Stepwise edits to a minibinder against an Akkermansia protein

The target is a chloramphenicol phosphotransferase-like protein from Akkermansia, or possibly one domain of it.

Target sequence: MIRPPSPFQHPGRIFVFNGASSSGKTSLCKALISLLPAGSVLLSVDDFLDANGMGCMHLIHAVRKAGPELVRSFHETVFRASLHAPFVLVDHVIGESPDWPDELRRQCRGAKLLLVKVACDAEELVRREHARTDRKADVFHALRQHTSIHEGLFYDLEIDTTRLSPQQAAALLVPHAGHTALTTTA

Starting binder sequence: SLNLPLILKMAELSDLIFEGGLPPEEAREGKAKILAEIENDEDRSIFKSAWRYYRDNVGDFDDEFDDD

Structure prediction before any mutation:
Amino acid sequence: MIRPPSPFQHPGRIFVFNGASSSGKTSLCKALISLLPAGSVLLSVDDFLDANGMGCMHLIHAVRKAGPELVRSFHETVFRASLHAPFVLVDHVIGESPDWPDELRRQCRGAKLLLVKVACDAEELVRREHARTDRKADVFHALRQHTSIHEGLFYDLEIDTTRLSPQQAAALLVPHAGHTALTTTA
Amino acid sequence: SLNLPLILKMAELSDLIFEGGLPPEEAREGKAKILAEIENDEDRSIFKSAWRYYRDNVGDFDDEFDDD
Repeated sequence: MIRPPSPFQHPGRIFVFNGASSSGKTSLCKALISLLPAGSVLLSVDDFLDANGMGCMHLIHAVRKAGPELVRSFHETVFRASLHAPFVLVDHVIGESPDWPDELRRQCRGAKLLLVKVACDAEELVRREHARTDRKADVFHALRQHTSIHEGLFYDLEIDTTRLSPQQAAALLVPHAGHTALTTTA
Repeated sequence: SLNLPLILKMAELSDLIFEGGLPPEEAREGKAKILAEIENDEDRSIFKSAWRYYRDNVGDFDDEFDDD
């Protein structure tokens, strides 16, 4: 005899953070996850690429090499996490391709998904990226992202990290995650 | 302060070379024009380090910004 599934079958809330390299997305997500209910998860493009042996590549280049199934696989992971976690934070560069926002929304149909703009002034962004010492540092890529990654996207939330610590930025986002409606009324 | 328009031009050239298949003659000309516009060490440092990603991760690339 097969028991019915657990009574909790509603997908958790998904926050997708989009912004240029060195805009502070990763630090913000790490600070925010520590303020959310236990069982909440952080999924990042960089960790996904590392797990696929592509950790030295930007996502757009990895997709050109491996095909569109790479991004689809990441988005499937996001949806599956939402079935078990109260909150899923996604550290993404989803604006790099016009196809990716629609693909993610299709995968996550039935879940509440909020798109968060992570902004940073261009001069600060370039200086942050230039100061990186890892093999993935790429000022040209970061600045290109800054100029174009937000084009054609409608955001539910926006945070500018230029003059905020990750902890300060996370604190500003908590009311939208923990105590109030997670979507902006249209 | 940083010359953001020049850095953006460097980024666009990088895109044309590595993603757009810019012919070698045009790539060389584009790099020469940018080299002629660099007026300070901070912008030069950025240009030099930014091509490091492509040299180290995409393939061989002639680095015209030697320290001499």

All structures and outcomes here are computational predictions, not measurements, and real binding may differ.

The first step combines F47H and Y54F in the binder's third helix and gives a large predicted loss. F47 originally grazes target F140, while Y54 lies against target D138 and F140 and hydrogen-bonds to D138. The edits make one ring more polar and strip the hydroxyl from the other. The variant cannot be placed reliably, so neither edit can be singled out, and both are dropped.

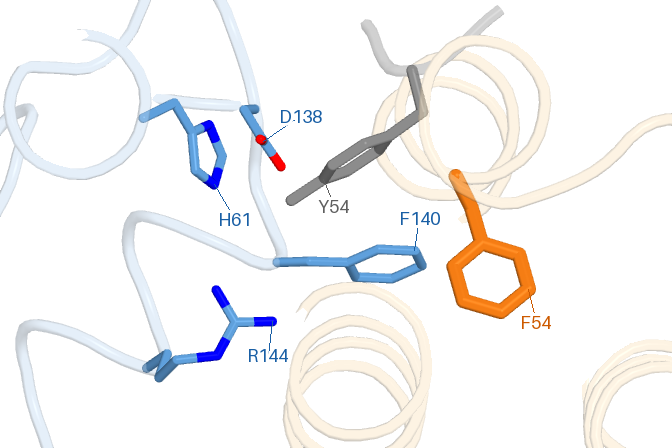
Y54F laid onto the earlier design's pose near target H61, D138, F140 and R144, with the old side chain gray, the new one orange and target residues blue. Each close-up shows one of several predicted models, with close polar atoms joined by dashes; the text counts only contacts that most of the models share.

With L2F, I7L and D15Y, the binder is predicted to bind more tightly. F2, in the N-terminal loop, keeps target E123 and V126 but leaves R127. In the first helix, position 7 shifts from target L143 to V126, and Y15 offers a broad ring to target R144. Binder Y53 gains contacts with target M57 and H61, although other contacts, including polar ones to R127 and H130, are lost. The edits share the credit, and this becomes the parent sequence.

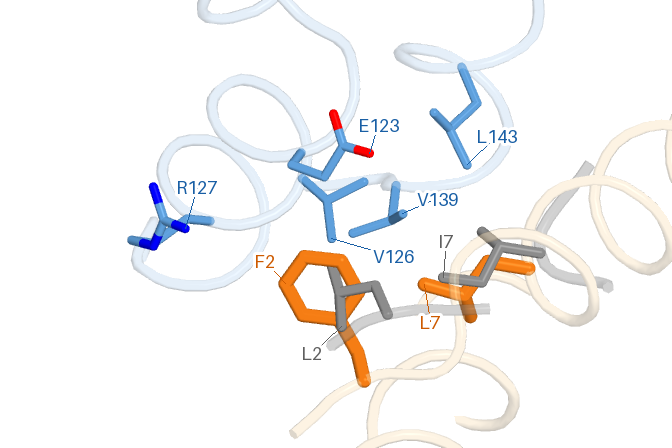
L2F and I7L with target E123, V126, R127, V139 and L143.

L7F together with E19Q is expected to reduce affinity sharply. In the parent sequence, L7 rests on target V126, and E19 has a hydrogen bond to target H61 and a salt bridge to R64. The edits add bulk and remove a charge, but without a dependable model their effects cannot be separated. Neither is kept.

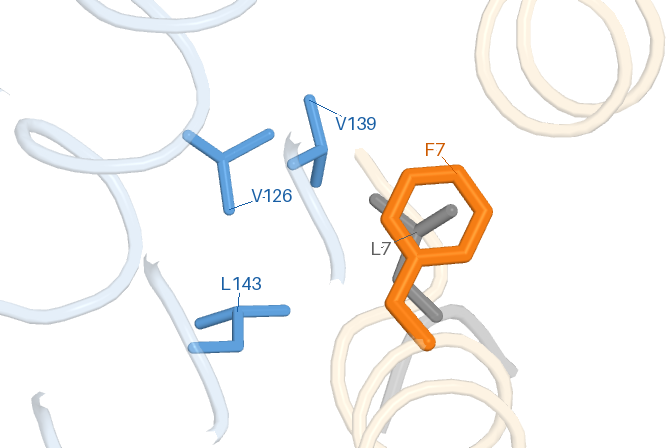
L7F with target V126, V139 and L143.

F2Y alone is inferior by the score. The ring stays on target V126 but trades E123 for R127 and H130. The added hydroxyl may suit this spot less well than a wholly nonpolar side chain, and F2 stays.

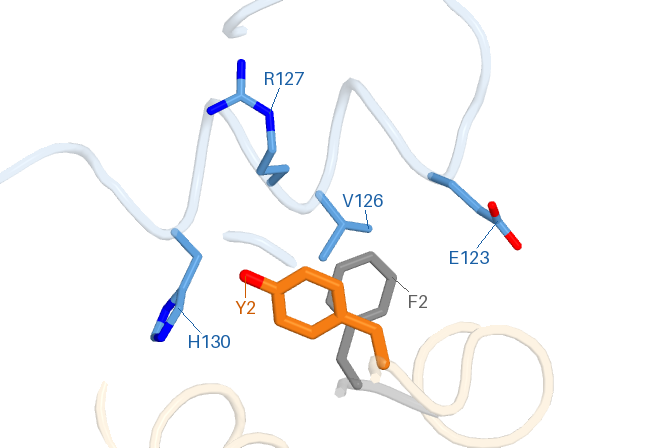
F2Y with target E123, V126, R127 and H130.

Pairing L4Y with A50K produces a large predicted loss. Binder L4 sits against target A122 and L143, and A50 against target F140. Both edits put larger, more polar side chains at nonpolar contacts, so either could disrupt the fit. No trustworthy complex emerges, and the pair is discarded.

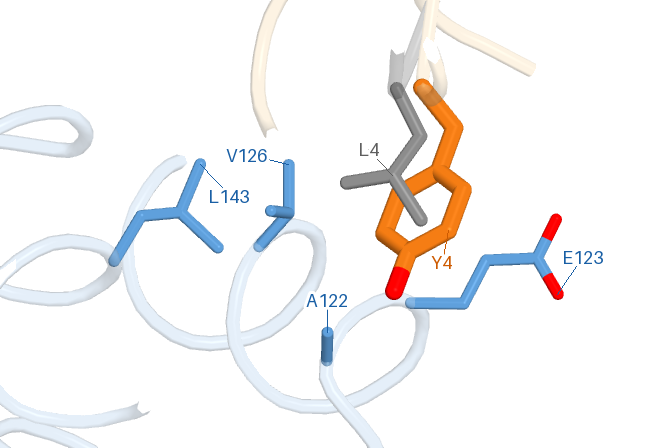
L4Y with target A122, E123, V126 and L143.

The S14E variant is predicted to bind much more weakly. Binder S14 only brushes target F140, and a longer, charged side chain may be hard to accommodate beside that ring. The variant's position on the target is too uncertain to confirm this. Serine is retained.

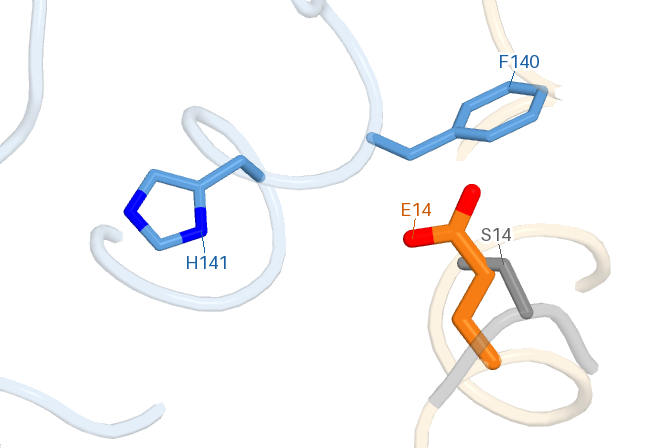
S14E laid onto the earlier design's pose near target F140 and H141.

The next step, I46L, is expected to reduce affinity. Both side chains touch target H130 and V139 from the third helix, so the contacts do not explain the result. Isoleucine's branching may simply fit better, and the parent sequence stands.

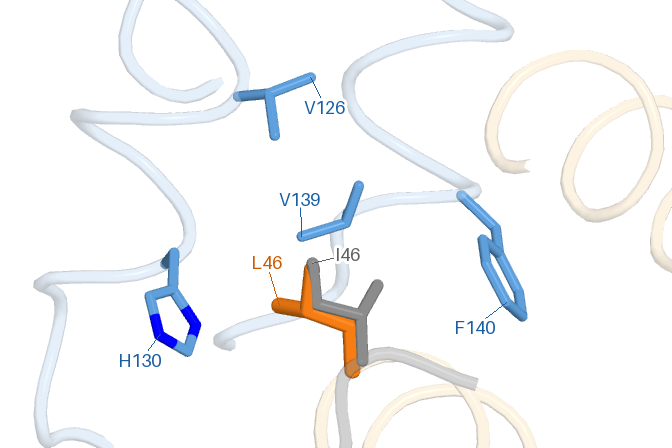
I46L with target V126, H130, V139 and F140.

Combining L13F and S49D brings a predicted gain. Position 13 has no lasting target contact before or after, while D49 makes a glancing approach to target H130 and A137 that serine lacks. Elsewhere, binder S14 and the backbone of A11 gain hydrogen bonds to target R144, and I46 reaches F140. The effect may therefore be indirect, and it cannot be assigned to either edit. Both enter the parent sequence.

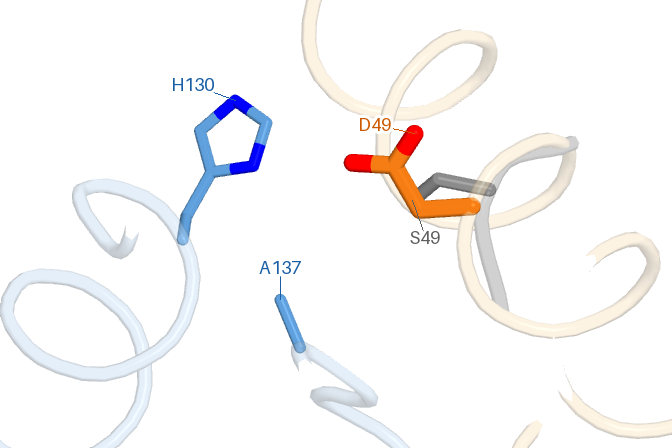
S49D with target H130 and A137.

E19Y is superior by the score. In the first helix, E19 has a hydrogen bond to target H61 and, by this stage, salt bridges to R64 and R144. Tyrosine gives these up and lies against H61, while binder Y54 loses its links to H61 and R144. An aromatic contact with the histidine may be worth more than the salt bridges, which are evidently dispensable. Y19 is carried forward.

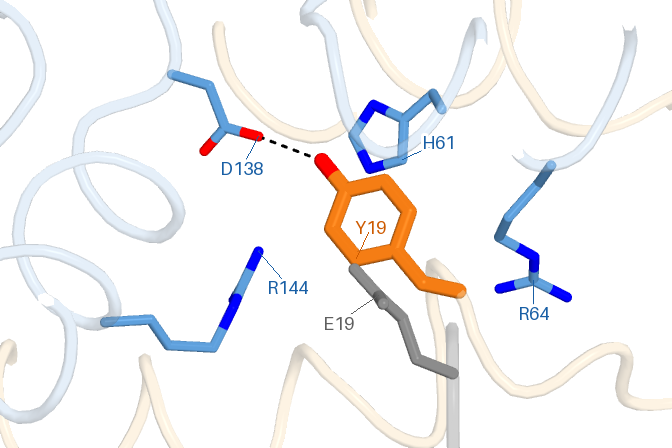
E19Y with target H61, R64, D138 and R144.

For L8Y, the outcome is a large predicted loss. Tyrosine keeps the contact with target L143 and adds a hydrogen bond to H146, and binder Y54 also gains contacts. However, binder I46, Y53 and V58 lose target F140, K136 and H61, respectively. The larger ring may shift the binder enough to disturb the distant third helix. Leucine stays.

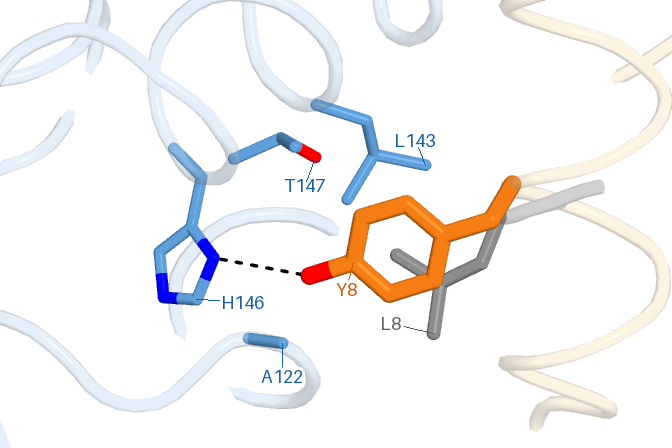
L8Y with target A122, L143, H146 and T147.

M10Q and L16E together are expected to enhance affinity. Q10 lies on target F140 as methionine does, position 16 remains without a stable target contact, and binder I46 loses F140. These contacts do not account for the gain, though a more polar first helix may suit the solvent. Both edits join the parent sequence.

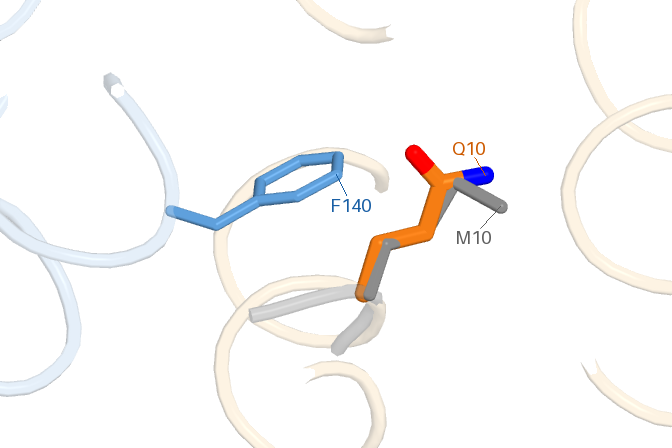
M10Q with target F140.

With N57Q, the binder is predicted to bind more tightly. In the third helix, N57 rests on target C56 and M57, whereas Q57 has a backbone-mediated hydrogen bond to target K65. Binder A11 also loses target L143. The longer side chain may let this part of the helix settle differently, and the edit is adopted.

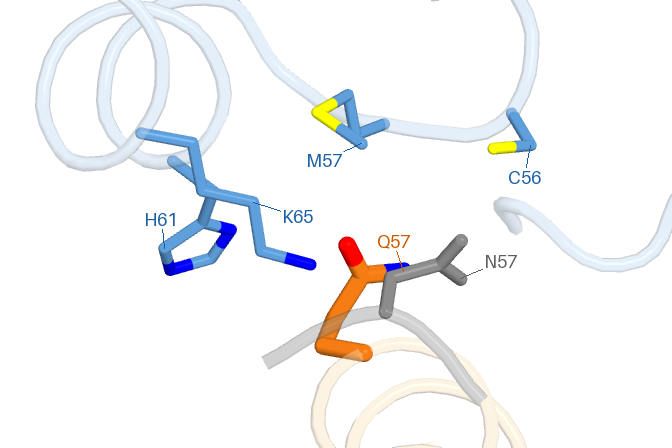
N57Q with target C56, M57, H61 and K65.

D49L is far inferior by the score and gives no reliable binding arrangement. Binder D49 only skims target H130 and A137, so lost contacts hardly explain the size of the effect. Since serine and aspartate are both tolerated, the site may need a small, polar residue. D49 is retained.

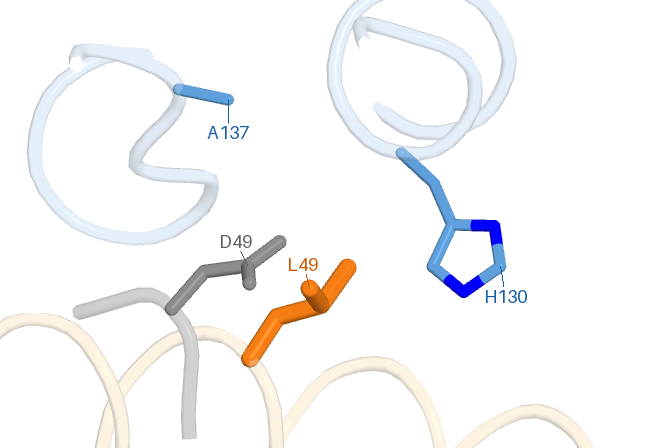
D49L with target H130 and A137.

Y53L leads to a predicted loss. Binder Y53 spans target M57, H58, H61, K136 and D138, with hydrogen bonds to H61 and the H58 backbone. Leucine reaches only K136 and D138, and binder R52 and D56 also lose target R135. Tyrosine's length and hydroxyl probably let it bridge the two target loops, and it stays.

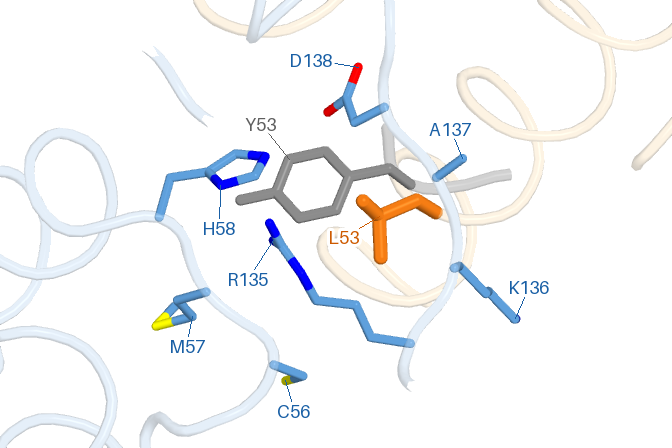
Y53L with target C56, M57, H58, R135, K136, A137 and D138.

The combination of L7V, R52W and Y53T is expected to reduce affinity greatly. It shortens the side chain on target V126, replaces an arginine that lies against target R135 despite their like charges, and removes the bridging tyrosine. The last change is a plausible contributor given Y53L, but the complex is too poorly defined to apportion the loss. None is kept.

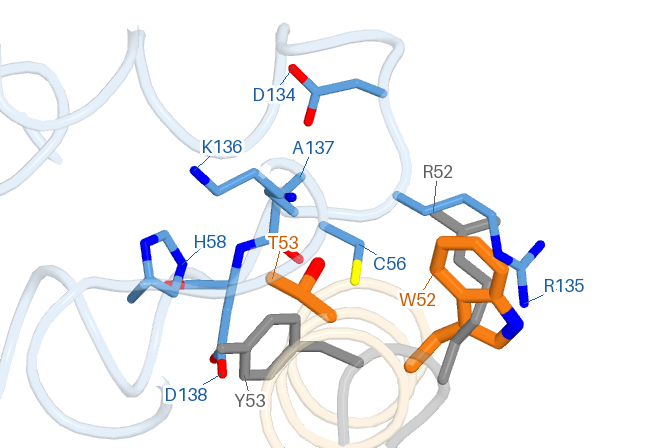
Y53T and R52W laid onto the earlier design's pose near target C56, H58 and the D134 to D138 stretch.

The best design overall is the parent sequence established by N57Q. It carries L2F, I7L, M10Q, L13F, D15Y, L16E, E19Y, S49D and N57Q, is far superior to the start by the score, and has a confidently predicted interface.

Final binder sequence: SFNLPLLLKQAEFSYEIFYGGLPPEEAREGKAKILAEIENDEDRSIFKDAWRYYRDQVGDFDDEFDDD

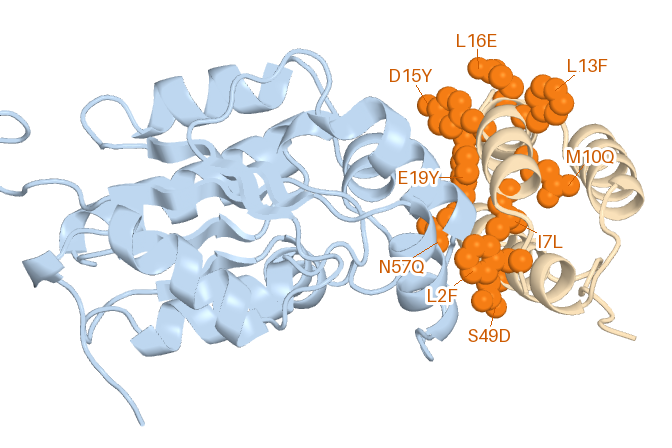
The whole final complex, with the target pale blue, the binder pale orange and side chains that differ from the start as orange spheres.

The predictions favor a binder that surrounds target F140, here with Q10, A11, S14, F47 and A50, and keeps positions 14 and 50 small. They also favor nonpolar side chains along the adjoining target surface: phenylalanine at 2 on E123, V126 and R127, leucines at 4, 7 and 8 on A122, V126 and L143, and isoleucine at 46 on H130 and V139. The preferences at 4, 7, 47 and 50 are less certain because those positions change only in combined steps.

Around target H61, the predictions favor tyrosine at binder positions 19 and 53, with Y53 also reaching K136 and D138. Glutamine is preferred at 57 near target K65, and a small polar residue at 49. Y15 lies on target R144 and hydrogen-bonds to R64, though its contribution is never isolated. The edits to avoid, according to the predictions, are tyrosine at 2 or 8, glutamate at 14, and leucine at 46, 49 or 53.